A nanobody against plant tubulin-specific chaperone A

The starting design is a 117-residue nanobody that sits against a helical face of tubulin-specific chaperone A from flowering plants (Mesangiospermae). Every structure and effect on binding described here is a computed estimate, and none has been measured.

Target sequence: MATMRNLKIKTGTCKRIIKELHSYEKEVEREAAKTADMKEKGADSYDLKQQENVLAESRMMVPDCRKRLEAALADLKGTLGELEESEQKSGPEIDDARRTIVEGRP

Starting design: QVQLQESGGGLVQAGGSLRLSCKASGITDNSYIMTWYRQAPGKERELVALIYNGVTTRTVDSVKGRFTISRDNVQNTVYLEMNNLKPEDTAVYYCNARKRGQIYGYWGQGTQVTVSS

Structure prediction before any mutation:
């Protein structure tokens, strides 16, 4: 049975994963920009190779995090739907869950 | 001082298995990204697998389902379990340890893996 407590817990899980994903995406953007700058400036080949490794490593973190988010959002949506079917359609937990689902969309 | 020493390489027939070890002295916590790279003759060194925060693992698609990276925090050792080996897996395998936010890390000397048909 879905409860407001369950909804709150699952909303929190989604929020943590969203924050984690945004952190990985920002890291990829920063490392990609740094790599591009090093290429433009003709950086030492050894230094450039090390930076390319850093970028490749940062990119590997994103796909699995996205999959985790998709699963958590599906779980949250299911709980929200059960509450709506039982006429629990408003309240701070409901509003927070709905905002989080919008925030977590690709 | 961080030092990495790989072991466990060797000659194996296609379809076989090997487990590589990377003993990491001087690393006492989960703040390092531990990574296996490999370099085949005439090719650039390439990423194979990494373990982040001591628990989160990733592998490249070419070895997905065949290679598994893991870490034993007590022995301070990172493993690469390699199954269903193919001749194209022939390479020198290197262990790398790098703190997030740093460009340079520590490299081991490498261990040769040769897969015969």
């Amino acid at each position: 049975m879905a409860t407001m407590r369950n909804l709150k817990i699952k909303t929190g899980t989604c929020k943590r994963i969203i924050k984690e994903l945004h952190s990985y995406e920002k890291e990829v953007e920063r490392e990609a920009a740094k790599t591009a700058d090093m290429k433009e400036k003709g950086a030492d080949s050894y230094d450039l190779k090390q930076q390319e490794n850093v970028l490749a490593e940062s990119r590997m973190m994103v796909p699995d995090c996205r999959k985790r988010l998709e699963a958590a959002l599906a779980d949250l949506k299911g709980t929200l739907g059960e509450l709506e079917e039982s006429e629990q359609k408003s309240g701070p937990e409901i509003d927070d869950a709905r905002r989080t689902i919008v925030e977590g969309r690709p | 001082q961080v030092q990495l020493q790989e072991s466990g390489g060797g000659l194996v027939q296609a379809g076989g298995s090997l487990r590589l070890s990377c003993k990491a002295s001087g690393i006492t916590d989960n703040s390092y990204i531990m990574t296996w790279y490999r370099q085949a003759p005439g090719k650039e060194r390439e990423l194979v697998a990494l373990i982040y925060n001591g628990v989160t693992t990733r592998t490249v698609d070419s070895v997905k389902g065949r290679f598994t990276i893991s870490r034993d925090n007590v022995q301070n050792t990172v493993y690469l379990e390699m199954n269903n080996l193919k001749p194209e897996d022939t390479a020198v395998y290197y262990c790398n340890a790098r703190k997030r936010g740093q460009i340079y890390g520590y490299w081991g000397q490498g261990t040769q893996v040769t897969v015969s048909s």

Residues are numbered sequentially along each chain, without an antibody numbering scheme. In the middle of the site, the binder's Leu47 and Leu50 cover target Glu57 and Met60, while its Tyr37 and Arg98 make polar contacts with that glutamate. CDR2 lies near target Tyr24, Met61 and Asp64, and CDR3 reaches target Glu27, Asp47, Gln50 and Gln51. Each replacement is made in the best design so far, called the parent, and judged against it.

1. Does R98A hurt or help binding to the target? It is predicted to hurt badly. In the parent, Arg98 of CDR3 rests against target Val54 and forms a salt bridge with Glu57. Alanine has neither the reach nor the charge for this, which may be why the design finds no reliable placement on the target.

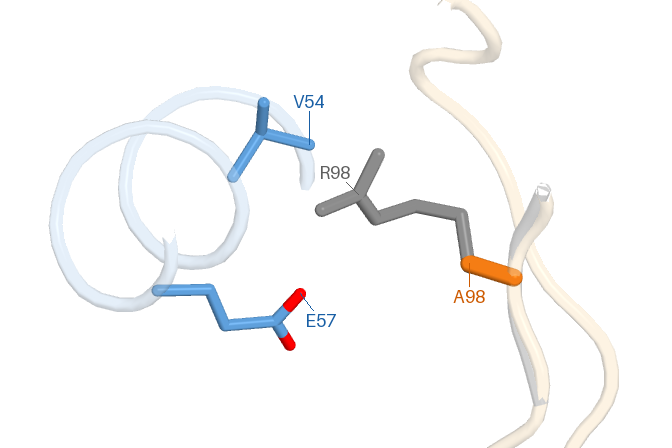
R98A overlaid on the parent's pose, with the old side chain gray, the new one orange, and target Val54 and Glu57 blue. Dashes in these pictures mark polar contacts in a single prediction; some don't hold up in repeat predictions, and the text doesn't count them.

2. Does L50K damage binding? It does; predicted binding suffers severely. Leu50 in CDR2 lies against target Glu57 and Met60, and with lysine the bound arrangement becomes uncertain. A positive charge near glutamate looks attractive, but burying it probably costs more than pairing could repay.

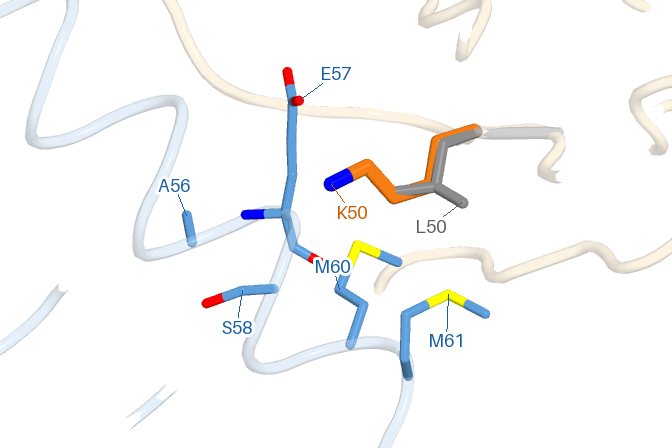
L50K overlaid on the parent's pose, near target Glu57, Met60 and Met61.

3. What does N96Y do to affinity for the target? It lowers the predicted affinity. Asn96, at the base of CDR3, only grazes target Glu57. The tyrosine design cannot be placed with confidence, so its contacts are unknown, though a large ring may crowd this spot.

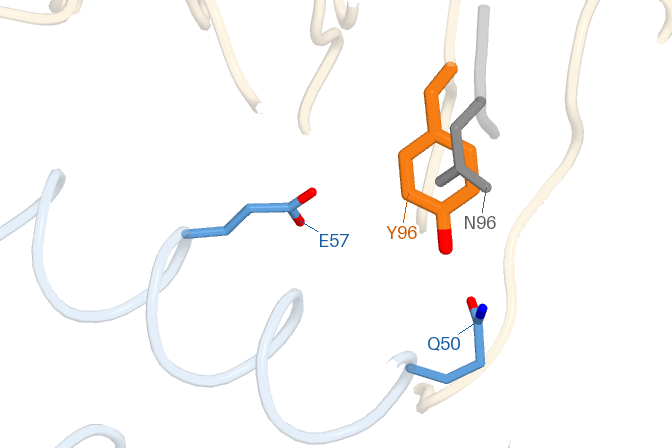
N96Y beside target Gln50 and Glu57.

4. Does I103F hurt or help? It helps in the prediction, and this design becomes the parent. Ile103 in CDR3 contacts target Gln50 and Gln51. Phenylalanine keeps both, reaches target Asp47 and hydrogen-bonds through its backbone to Gln50, suggesting a better fit along the helix. Elsewhere, binder Ile33 meets target Met61, binder Thr56 takes over from Arg58 at target Asp64, and binder Lys64 no longer sits near the like-charged target Lys67.

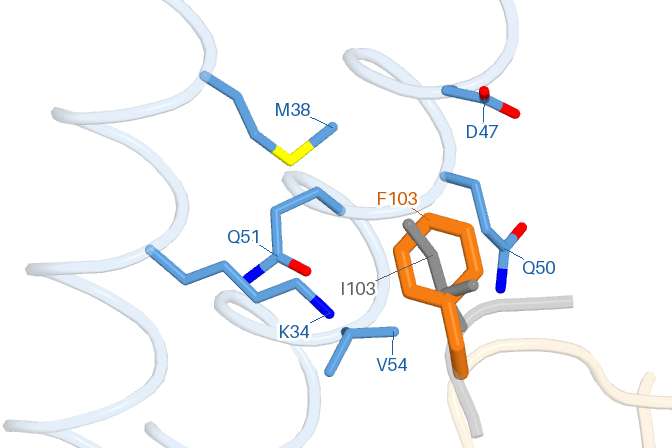
I103F with target Asp47, Gln50, Gln51 and their neighbours.

5. Does R98Y damage binding? It does; modelled binding suffers greatly, and no dependable pose emerges. Tyrosine is large but neutral, so it cannot reproduce the salt bridge from binder Arg98 to target Glu57. Bulk alone seems a poor substitute for arginine.

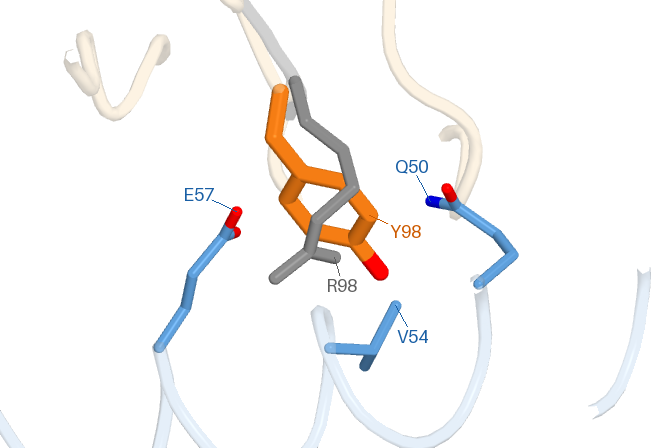
R98Y overlaid on the parent's pose, near target Gln50, Val54 and Glu57.

6. What does Y52S do to affinity? It lowers the computed affinity sharply. The ring of Tyr52 in CDR2 nestles against target Tyr24 and Met61, whereas the serine design has no convincing bound position. Serine retains a hydroxyl, so the missing ring is the likely cause.

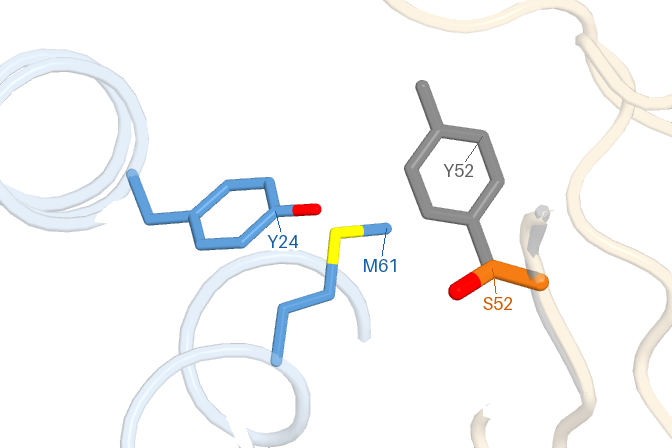
Y52S overlaid on the parent's pose, beside target Tyr24 and Met61.

7. Does F103K hurt or help binding? It is expected to hurt. The binder's Phe103 lies along target Asp47, Gln50 and Gln51, but lysine leaves this patch and merely brushes target Lys34 and Val54. A flexible, charged side chain may prefer water, especially with another lysine nearby.

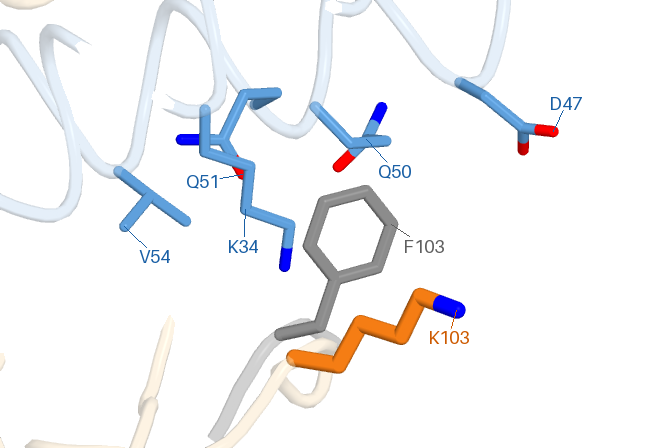
F103K among target Lys34, Asp47, Gln50, Gln51 and Val54.

8. Does I33V damage binding? It does; binding is predicted to suffer. Ile33 in CDR1 leans on target Met61, and valine, one carbon smaller, scarcely reaches it. Binder Arg100 also loses a hydrogen bond to the backbone of target Ser23. Close nonpolar contact with the methionine appears to matter.

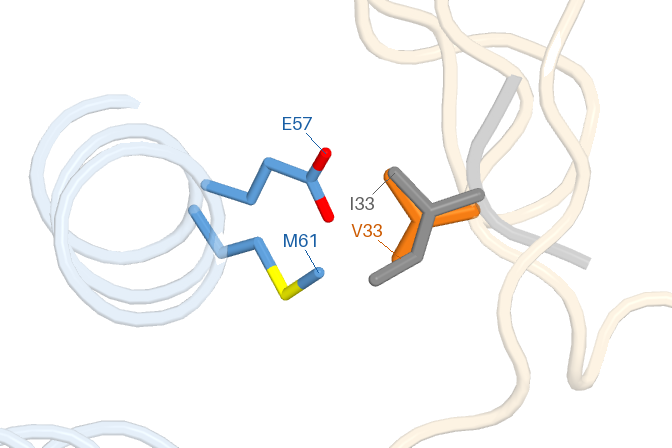
I33V beside target Glu57 and Met61.

9. What does Y52I do to affinity? It lowers the modelled affinity. Isoleucine keeps the tyrosine's contact with target Met61 but loses Tyr24, suggesting that a branched side chain cannot span what the ring does. Hydrogen bonds from binder Thr56 to target Asp64 and from binder Arg100 to the target Ser23 backbone also disappear, although binder Arg58 regains contact with that aspartate.

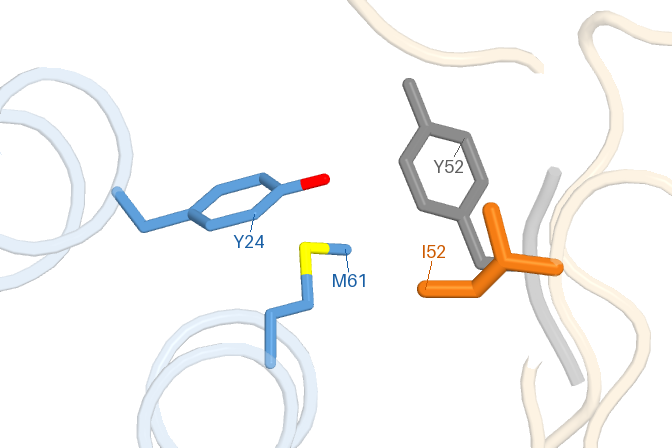
Y52I beside target Tyr24 and Met61.

10. Does L50R hurt or help? It hurts predicted binding a great deal. The leucine's fit against target Glu57 and Met60 gives way to a complex too uncertain to interpret. Arginine fares as lysine does, which suggests that this position suits a compact nonpolar side chain despite the neighbouring acid.

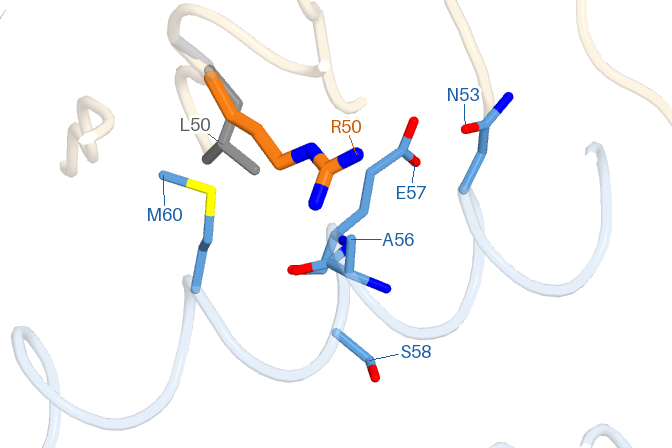
L50R overlaid on the parent's pose, near target Ala56, Glu57 and Met60.

11. Does T56N damage binding? It doesn't; predicted binding improves, and the replacement is carried forward. Thr56 in CDR2 hydrogen-bonds to target Asp64, whereas asparagine lies against target Arg68. Binder Tyr52 now hydrogen-bonds to both of those residues. This polar network plausibly outweighs the loosening of binder Arg100 from target Glu27 and the Ser23 backbone.

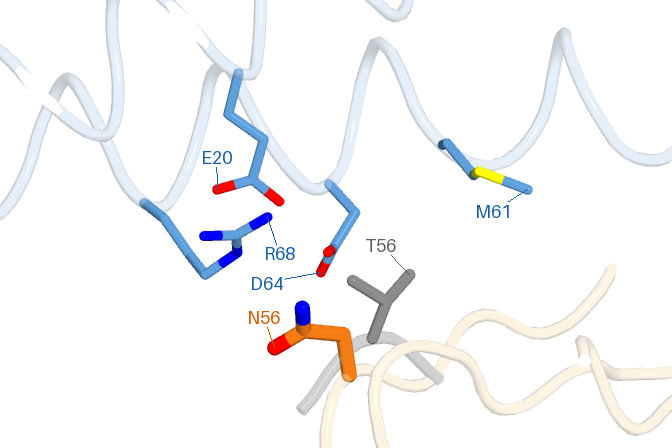
T56N with target Glu20, Met61, Asp64 and Arg68.

12. What does R100I do to affinity? It is predicted to lower it. Arg100 in CDR3 lies across target Tyr24 and Met61, hydrogen-bonds to Ser23 and forms a salt bridge with Glu27. Isoleucine only skims that glutamate, and binder Tyr52 loses its bond to target Arg68. Both length and charge probably count here.

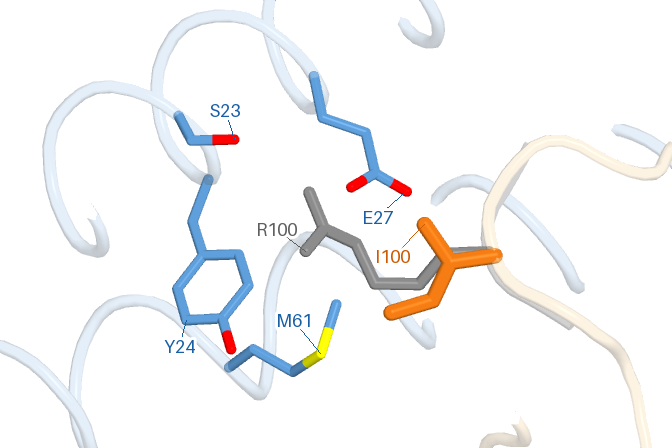
R100I among target Ser23, Tyr24, Glu27 and Met61.

13. Does R58N hurt or help binding? It is predicted to help greatly, making this design the parent. By now Arg58 in CDR2 simply rests on target Met60 and Pro63. Asparagine fits against target Met60 and Asp64 and hydrogen-bonds to the methionine's backbone. The shorter side chain may let the binder settle more snugly: its Tyr52 gains a bond to the target Met61 backbone, and its Arg100 closes on target Glu27.

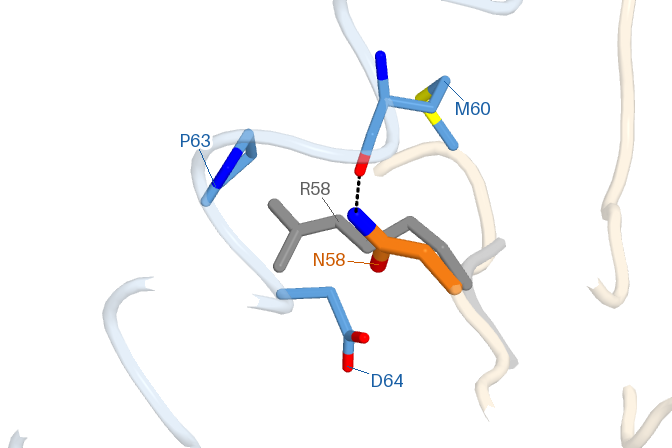
R58N beside target Met60, Pro63 and Asp64.

14. Does Y52F damage binding? It doesn't; computed binding is about the same, and the parent keeps tyrosine. Phenylalanine preserves the ring's contacts with target Tyr24, Met61 and Asp64 but gives up the hydrogen bonds to Asp64, Arg68 and the Met61 backbone. The ring seems to supply most of the benefit, perhaps because the hydroxyl only trades bonds with water for bonds with protein.

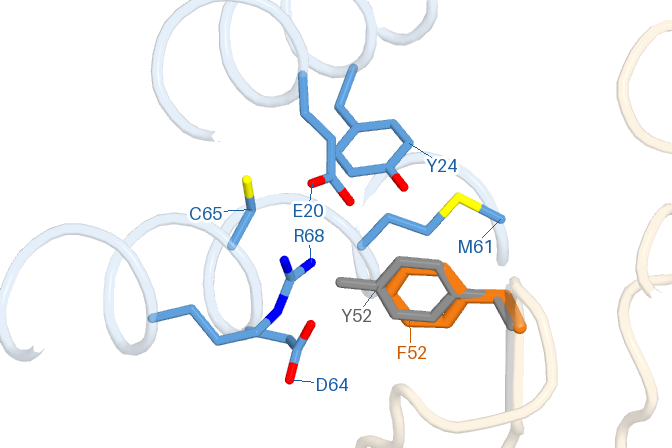
Y52F with target Tyr24, Met61, Asp64 and Arg68.

15. What does F103L do to affinity? It leaves predicted affinity roughly unchanged, so phenylalanine stays. Leucine covers the same target residues, Asp47, Gln50 and Gln51, without the backbone hydrogen bond, and binder Tyr104 gains contact with target Tyr46. Neither that bond nor aromaticity looks essential. Reaching target Asp47, which isoleucine and lysine fail to do, may matter more.

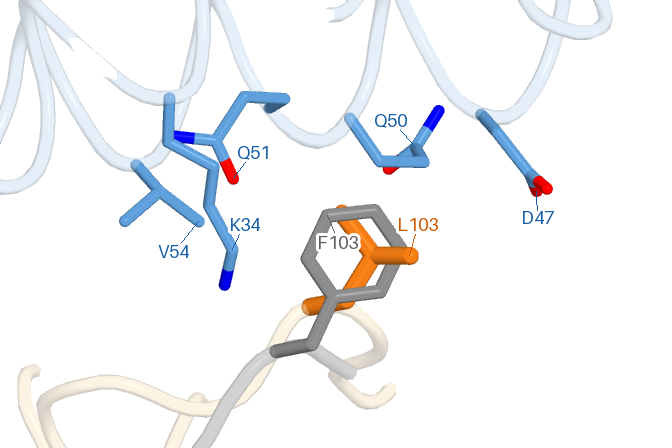
F103L with target Asp47, Gln50, Gln51 and their neighbours.

16. Does Y52V hurt or help? It hurts modelled binding. Valine holds on to target Met61 but loses Tyr24, Asp64 and all the tyrosine's hydrogen bonds, while binder Asn56 slips off target Arg68. Since phenylalanine manages without those bonds, the loss of the broad ring is the likelier explanation.

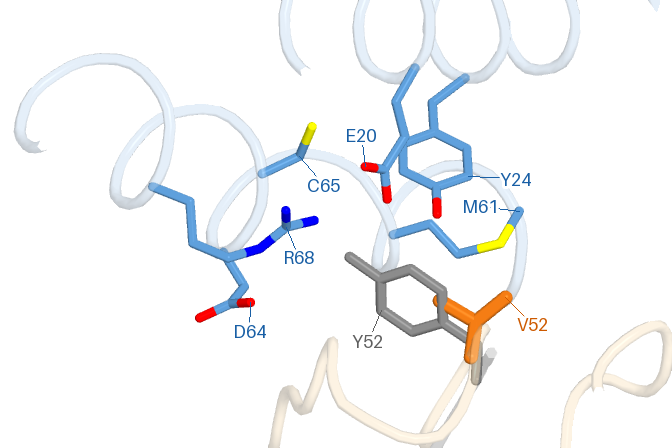
Y52V with target Tyr24, Met61, Asp64 and Arg68.

17. Does R98L damage binding? It does; binding is expected to suffer heavily. Leucine makes only glancing contact with target Val54 and Glu57, and the arginine's salt bridge is gone. Binder Thr35 picks up a hydrogen bond to the glutamate, but this is apparently too little to compensate.

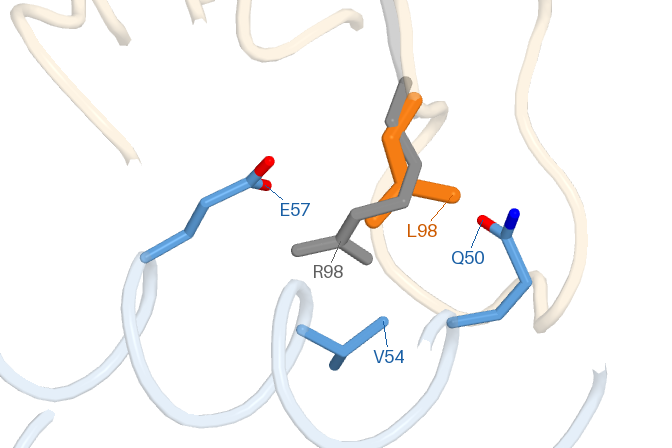
R98L beside target Gln50, Val54 and Glu57.

18. What does R98K do to affinity? It lowers predicted affinity steeply. Lysine keeps a salt bridge with target Glu57 but loses Val54, and binder Tyr37, Asn58 and Phe103 each lose some contact. Positive charge alone is thus insufficient. Arginine's reach and flat guanidinium group may be needed, though the contacts do not fully explain so large a drop.

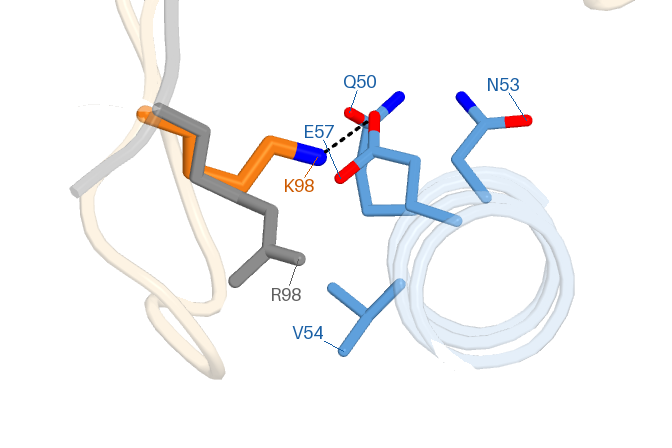
R98K among target Gln50, Asn53, Val54 and Glu57.

19. Does N58M hurt or help binding? It is predicted to hurt. Methionine touches target Met60 and Asp64 just as asparagine does, but it cannot donate the hydrogen bond to the Met60 backbone. No other contact changes, which points to that bond as part of asparagine's advantage.

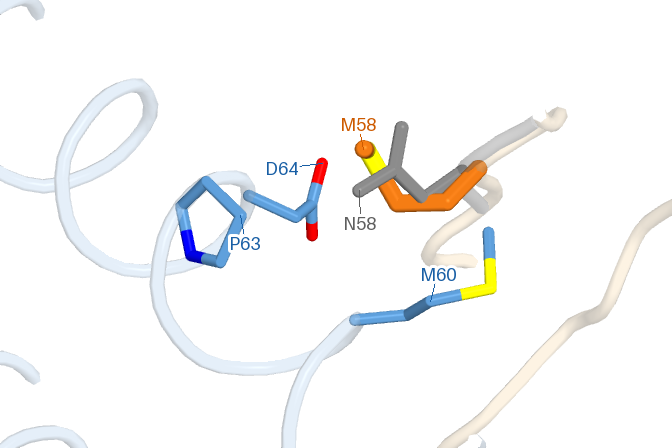
N58M beside target Met60, Pro63 and Asp64.

The best design overall is I103F+T56N+R58N, reached in design 13. It is predicted to bind far better than the starting design, and its interface is modelled with confidence.

Final design: QVQLQESGGGLVQAGGSLRLSCKASGITDNSYIMTWYRQAPGKERELVALIYNGVNTNTVDSVKGRFTISRDNVQNTVYLEMNNLKPEDTAVYYCNARKRGQFYGYWGQGTQVTVSS

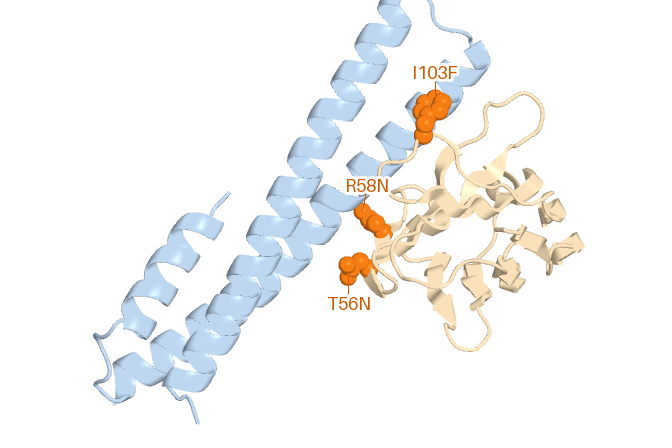
The whole final complex, with the target pale blue, the binder pale orange and the side chains from I103F+T56N+R58N as orange spheres.

The predictions favor a binder centred on target Glu57, Met60 and Met61. On the binder, that means arginine at 98 to pair with the glutamate and reach target Val54, with leucine at 50 and isoleucine at 33 against the methionines. Position 52 does best with an aromatic ring, tyrosine or phenylalanine, spanning target Tyr24 and Met61. The framework's Tyr37 and Leu47 also sit in this centre, but their contribution is untested.

Around the centre, the predictions favor binder Asn58 bonded to the target Met60 backbone, binder Asn56 beside target Arg68, and binder Arg100 paired with target Glu27. Binder position 103 suits phenylalanine or leucine lying along target Asp47, Gln50 and Gln51. The changes to avoid in the binder, by these predictions, are positive charges at 50 or 103, a smaller side chain at 33, loss of the ring at 52, nonpolar replacements at 58 or 100, and replacing Arg98, even with lysine.